The target is bacterial holo-[acyl-carrier-protein] synthase.

Target sequence: MNIGIDIIEVARIELSHAKYGRKFLERVLTDSEIAYCLSKSNPFESIAARFACKEAIGKALGTGISKDFGFHSVEISNDKFGKPVVKVRGKVKGLLRKKIHLSLSHTHDYAVAVAVIEP

Starting nanobody binder, numbered sequentially along the chain: QVQLVESGGGSVQAGGSLRLSCAASGSTSGIFKVGWFRQAPGKEREGVAALFTGDGFAYYADSVKGRFTVSLDNAKNTVYLQMNSLKPEDTALYYCAARRLLNALRRPAGSYDYWGQGTQVTVSA

This is the structural model for those sequences.
Amino acid sequence: MNIGIDIIEVARIELSHAKYGRKFLERVLTDSEIAYCLSKSNPFESIAARFACKEAIGKALGTGISKDFGFHSVEISNDKFGKPVVKVRGKVKGLLRKKIHLSLSHTHDYAVAVAVIEP
Amino acid sequence: QVQLVESGGGSVQAGGSLRLSCAASGSTSGIFKVGWFRQAPGKEREGVAALFTGDGFAYYADSVKGRFTVSLDNAKNTVYLQMNSLKPEDTALYYCAARRLLNALRRPAGSYDYWGQGTQVTVSA
Repeated sequence: MNIGIDIIEVARIELSHAKYGRKFLERVLTDSEIAYCLSKSNPFESIAARFACKEAIGKALGTGISKDFGFHSVEISNDKFGKPVVKVRGKVKGLLRKKIHLSLSHTHDYAVAVAVIEP
Repeated sequence: QVQLVESGGGSVQAGGSLRLSCAASGSTSGIFKVGWFRQAPGKEREGVAALFTGDGFAYYADSVKGRFTVSLDNAKNTVYLQMNSLKPEDTALYYCAARRLLNALRRPAGSYDYWGQGTQVTVSA
């Protein structure tokens, strides 16, 4: 059982956007994720949560964010109950036919994500 | 130091429009975000809109989406809030606020360093 956790300051995400603009968002999110997050009344909390999710998955894989697993390797969405759901984009070793469980929480200041990859 | 002065408030009938201005003066080069807030009598101050000065990205409270638009005129160091389709519940004292880049990571994401004195908006039925 592979487990990863990540915590990120919302202010760090906001500042990264202030410095790099849309290019930062495109680097760390898919187009669908950008559209979703920017539609929210608190967009940087939603962005921070997805960033934390992707970091947590990379830690659970043991690769971190790398050539083998990047920010675009997965797409985070929400089901009808608001539960985070992971879509694997393309072929990612370690995720083939694997169940990925995510849990996330955030305040105005922090986002935390836990990822569990079943064997 | 930065000073913010709001203007453009006034009285208008429901369905009408107003344009608020937030003029900034002083050492403005370090400002990366401007927000509009409002406070009605007996209520807490609430965020209305925010704008990033670098790329112009703006976002809005759900209660004003589609009706309010924020924009920036860099040459005048002025941020505008265009308020359309006004409702009586939009009646409030409106403030602008600015957040500076220096030491931003030492403060909450929703905090602002400079505040204006406010301009009154009154929407009658």

Everything said here about structures and binding comes from computational prediction rather than measurement.

## Design 1

Q: The binder's Phe32, in CDR1, rests against target Glu14 and Ala18. Is Phe32 to Leu predicted to disrupt association?

A: Yes, severely. No reliable bound arrangement emerges, so the starting binder remains the working design. Leucine is also hydrophobic, but may lack the ring's reach and flat face against this helix.

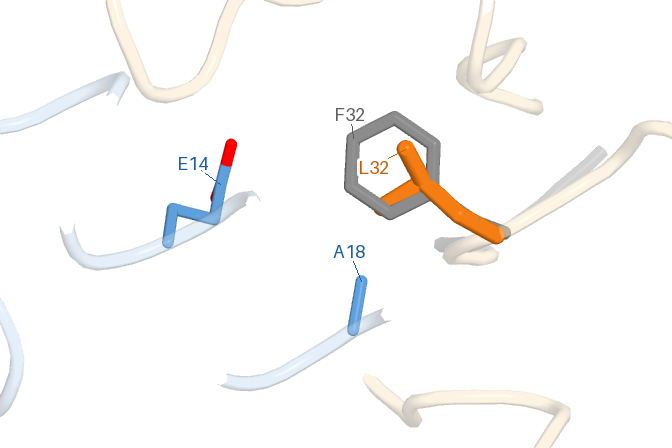
Phe32 to Leu, with the old side chain gray, the new one orange, and target Glu14 and Ala18 blue. Here and below, any dashes link polar atoms that lie close in one sampled model; the text goes by what most predictions agree on, which may be fewer bonds.

## Design 2

Q: The binder's Pro108, in CDR3, only grazes target Asp109. Does Pro108 to Tyr weaken predicted binding?

A: Yes, and it is set aside. Tyrosine likewise only grazes Asp109. Binder Tyr59 gains target Ser41, but binder Phe32, Phe57 and Leu105 lose target Glu14, Pro43 and Arg12, respectively. The bulky ring may unsettle the wider fit.

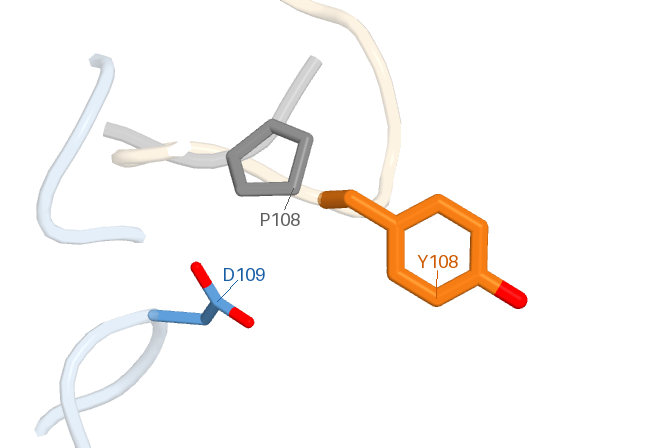
Pro108 to Tyr beside target Asp109.

## Design 3

Q: Binder Phe32 meets target Glu14 and Ala18, while Leu105, in CDR3, covers target Ala11, Arg12 and Leu15. Do Phe32 to Trp and Leu105 to Asp together cost any predicted binding?

A: Yes, a great deal, and no dependable complex forms. Tryptophan may crowd the helix, or aspartate may put charge against nonpolar surface; the effects cannot be separated.

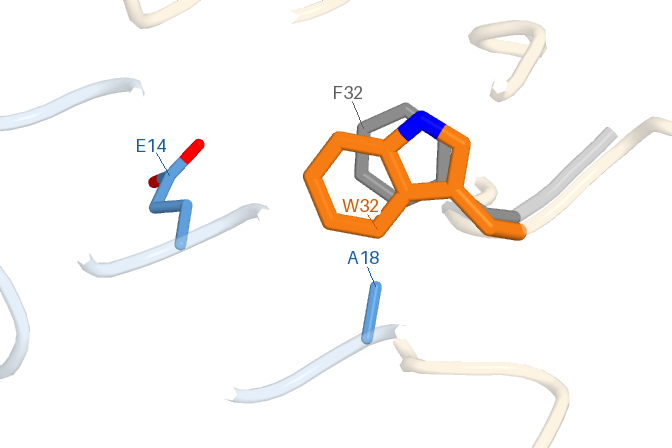
Phe32 to Trp beside target Glu14 and Ala18.

## Design 4

Q: The binder's Tyr59, in CDR2, lies against target Pro43 and Phe44. Following Tyr59 to Ile, how does predicted binding compare with the working design's?

A: It is far worse, with no trustworthy placement on the target. Aromatic rings pack well against proline and phenylalanine, and short, branched isoleucine probably cannot supply that surface.

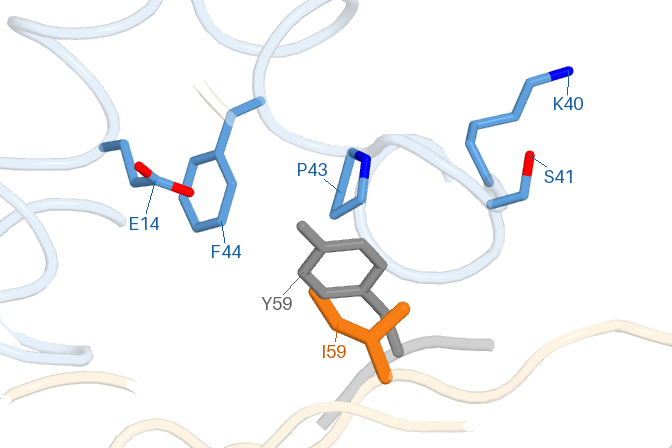
Tyr59 to Ile near target Pro43 and Phe44.

## Design 5

Q: Binder Tyr59 still touches target Pro43 and Phe44. True or false: Tyr59 to Gln would favor predicted binding.

A: False; it would strongly disfavor it, again leaving the complex uncertain. Neither a hydrophobic nor a polar replacement serves, which suggests that the ring itself matters.

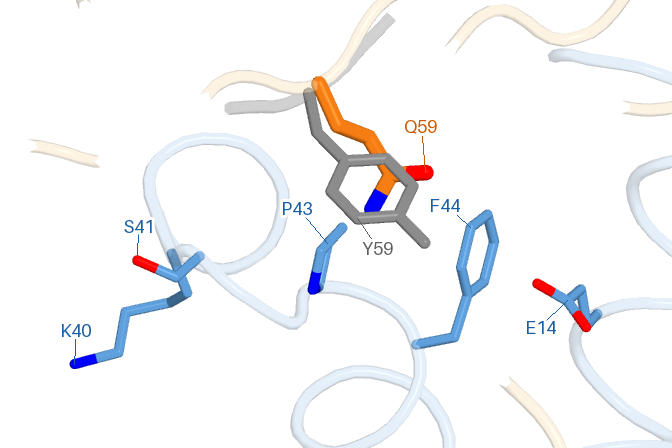
Tyr59 to Gln near target Pro43 and Phe44.

## Design 6

Q: In CDR3, binder Arg100 has no lasting target contact, and Pro108 brushes target Asp109. If the working design acquires Arg100 to Gly and Pro108 to Gly, which way would predicted binding move?

A: Upward, and both substitutions join the working design. Gly100 stays out of steady contact, while Gly108 just brushes target Ala11 and Asp109. These contacts explain little. A freer backbone may help the loop settle, but neither substitution can be credited alone.

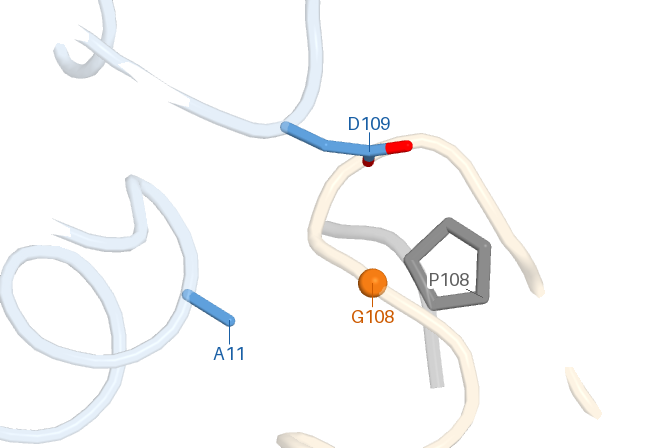
Pro108 to Gly beside target Ala11 and Asp109.

## Design 7

Q: The binder's Phe57, in CDR2, nestles among target His17, Leu38, Pro43 and Phe44. Is Phe57 to Glu predicted to disrupt association?

A: Yes, badly; the binder finds no convincing position. This patch is largely nonpolar, so a carboxylate would probably shed water with little compensation.

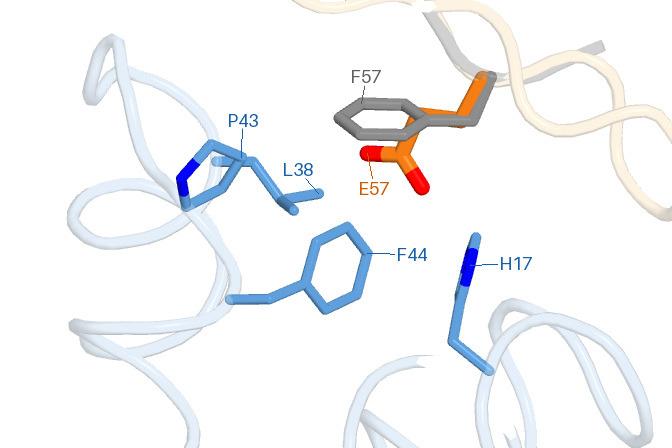
Phe57 to Glu, overlaid on the earlier design's pose, near target His17, Leu38, Pro43 and Phe44.

## Design 8

Q: Binder Asp55, in CDR2, hydrogen-bonds to target His17. Binder Ala109, in CDR3, touches target Val10 and Ala11 and makes a backbone hydrogen bond to target Asp109. Do Asp55 to Thr and Ala109 to Lys weaken predicted binding?

A: Yes, greatly, and no reliable complex remains. Threonine may miss the histidine, or lysine may be too long for alanine's space. Either or both could be responsible.

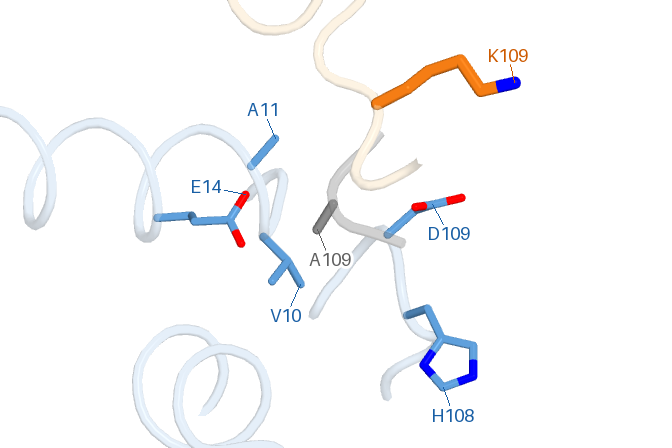
Ala109 to Lys, overlaid on the earlier design's pose, near target Val10, Ala11 and Asp109.

## Design 9

Q: The binder's Leu101, in CDR3, hardly reaches target Leu15. Does Leu101 to Val cost any predicted binding?

A: No, it gains binding, and Val101 enters the working design. Valine sits properly against Leu15, and binder Gly110 gains a backbone hydrogen bond to target Asp109. The compact, branched side chain may let the loop seat more snugly.

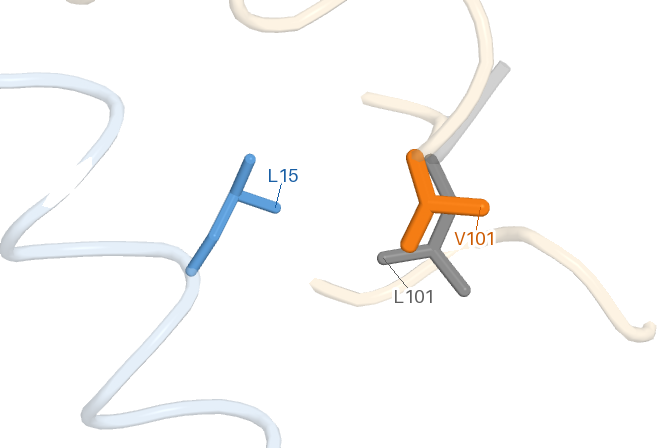
Leu101 to Val beside target Leu15.

## Design 10

Q: In CDR2, binder Phe52 contacts target Glu14, His17, Ala18 and Phe44, and Asp55 hydrogen-bonds to His17. Following Phe52 to Lys and Asp55 to Asn, how does predicted binding compare?

A: It is far worse than the working design's, with no credible bound arrangement. Losing the ring's packing is a plausible cause, though losing aspartate's charge could also matter.

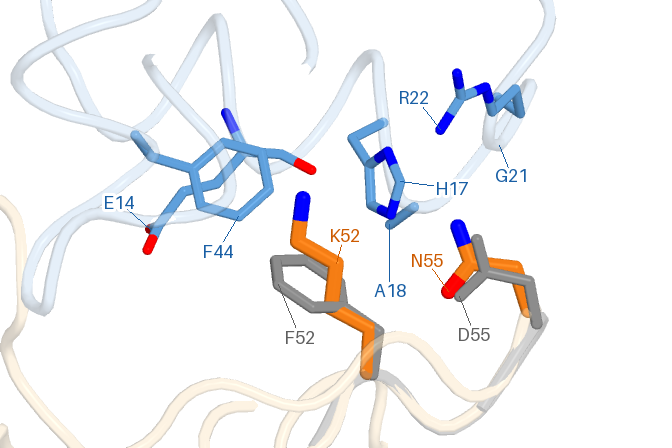
Phe52 to Lys and Asp55 to Asn, overlaid on the earlier design's pose, near target Glu14, His17, Ala18 and Phe44.

## Design 11

Q: Binder Phe52 sits among target Glu14, His17, Ala18 and Phe44, while binder Ala109 meets target Val10, Ala11 and Asp109. True or false: Phe52 to Tyr with Ala109 to Leu would favor predicted binding.

A: False; the pair would sharply disfavor it, leaving the binder's placement unresolved. Both substitutions add bulk where space may be tight, and either could be the cause.

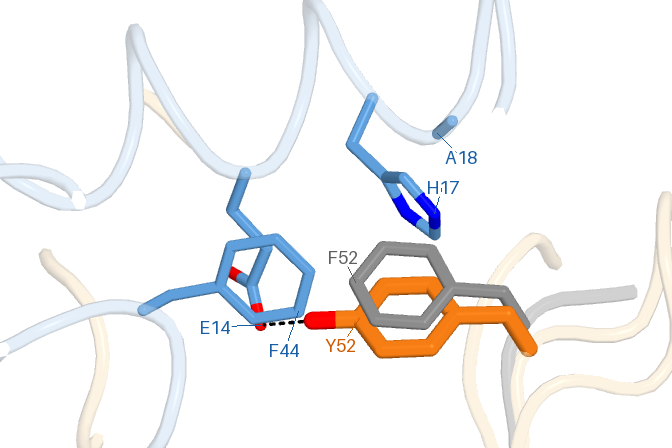
Phe52 to Tyr near target Glu14, His17, Ala18 and Phe44.

## Design 12

Q: Binder Phe57 lies against target His17, Leu38, Pro43 and Phe44. If the working design acquires Phe57 to Leu, which way would predicted binding move?

A: Upward, and Leu57 is carried forward. It keeps His17 and Leu38 but gives up Pro43 and Phe44, and binder Tyr59 also loses Phe44. Lost contacts do not explain a gain. Taken with the glutamate result, this suggests the position needs hydrophobicity but not a ring.

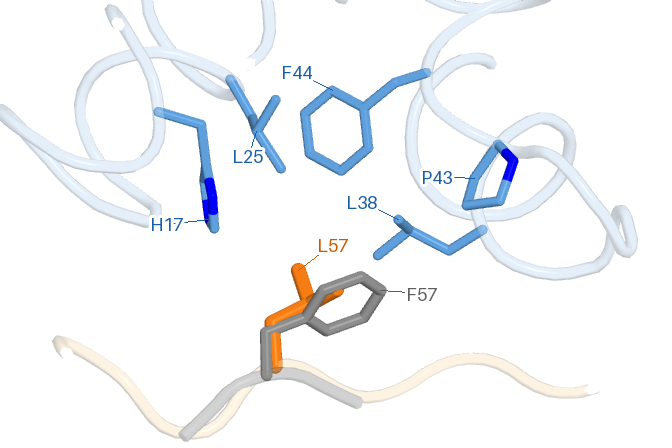
Phe57 to Leu near target His17, Leu38, Pro43 and Phe44.

## Design 13

Q: In CDR3, binder Arg99 forms a salt bridge with target Glu14, and Leu105 covers target Ala11, Arg12 and Leu15. Are Arg99 to Ser and Leu105 to Ser predicted to disrupt association?

A: Yes, severely. Neither serine holds a steady contact, and the binder shifts. Its Val101 and Ala104 leave target Leu15, and its Ala109 leaves target Val10. Binder Asp55, Tyr59 and Leu102 pick up the target's Arg22 backbone, Phe44 and Leu15, respectively. These apparently cannot replace the salt bridge and hydrophobic packing, removed together here.

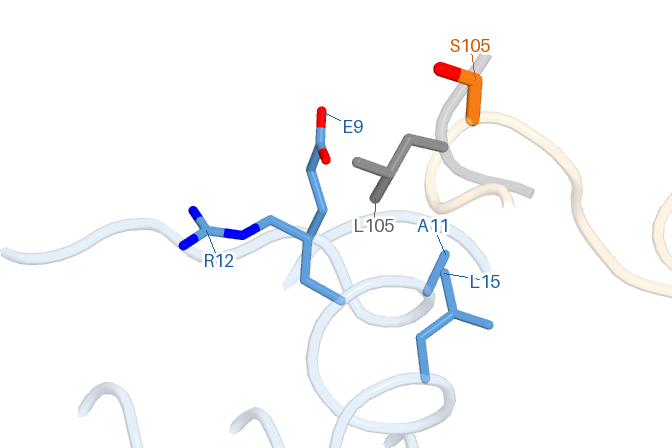
Leu105 to Ser near target Ala11, Arg12 and Leu15.

## Design 14

Q: The binder's Gly110, in CDR3, makes only marginal contact with target Asp109. Does Gly110 to His weaken predicted binding?

A: No, binding looks about the same, and the working design keeps glycine. Histidine leans on target His108, so there seems to be room here, though filling it brings no clear benefit.

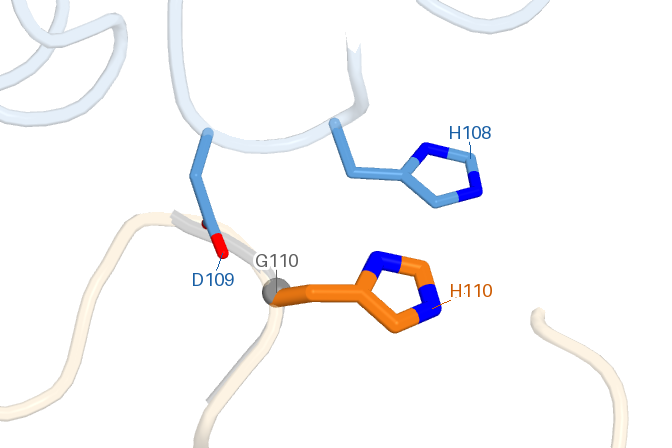
Gly110 to His beside target His108 and Asp109.

## Design 15

Q: Binder Leu105 rests on target Ala11, Arg12 and Leu15. Does Leu105 to Phe cost any predicted binding?

A: Yes, binding declines, so leucine stays. Phenylalanine keeps those neighbors and adds target Glu9, but wider contact need not mean better fit. The rigid ring may match this helical surface less well.

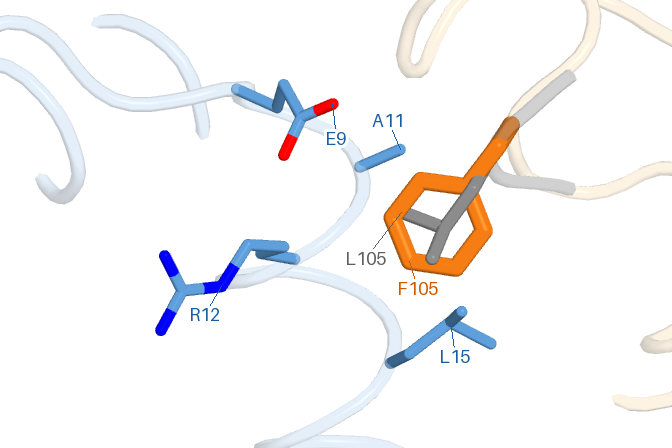
Leu105 to Phe near target Glu9, Ala11, Arg12 and Leu15.

## Design 16

Q: The binder's Ala104, in CDR3, touches target Leu15. Following Ala104 to Ser, how does predicted binding compare with the working design's?

A: It is far worse. Serine still touches Leu15, but binder Val101 no longer does. The polar hydroxyl probably disturbs this small hydrophobic cluster.

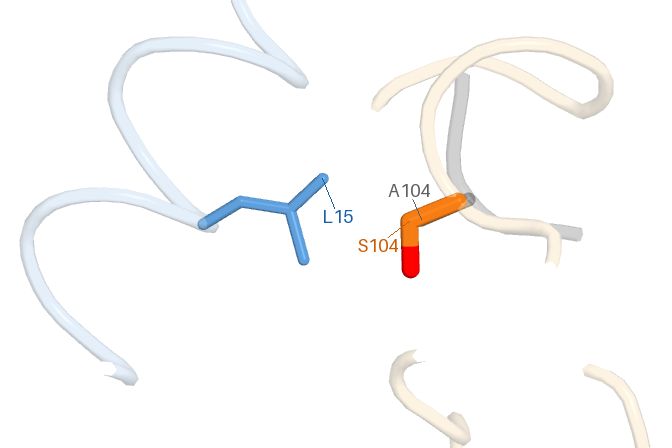
Ala104 to Ser beside target Leu15.

## What the target wants

The best overall is design 12, which carries Phe57 to Leu, Arg100 to Gly, Leu101 to Val and Pro108 to Gly. It is predicted to bind far better than the starting nanobody.

Final sequence: QVQLVESGGGSVQAGGSLRLSCAASGSTSGIFKVGWFRQAPGKEREGVAALFTGDGLAYYADSVKGRFTVSLDNAKNTVYLQMNSLKPEDTALYYCAARGVLNALRRGAGSYDYWGQGTQVTVSA

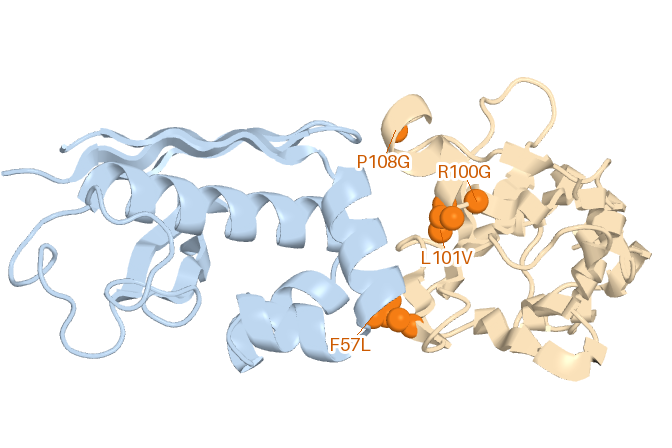
The final complex, with the target pale blue, the binder pale orange, and side chains that differ from the start as orange spheres.

The predictions favor well-sized nonpolar side chains along the target helix from Val10 to Ala18. Binder Phe32, Val101, Ala104 and Leu105 gather around target Leu15, binder Phe52 spans the helix and target Phe44, and binder Ala109 meets target Val10 and Ala11. Nearby, they favor an aromatic Tyr59 against target Pro43 and an aliphatic Leu57 against target His17 and Leu38. Glycines at binder positions 100 and 108 are favored as a pair.

The modelled interface also retains salt bridges from binder Lys33 and Arg99 to target Glu14, and hydrogen bonds from binder Asp55 to target His17 and binder Lys65 to the target Ser39 backbone. None of these was tested alone.

In the binder, the predictions argue against removing the ring at 32 or 59, placing negative charge at 57 or a hydroxyl at 104, and adding a ring at 105 or 108. Changes at 52, 55 and 109 also warrant caution, although they were disfavored only in combinations.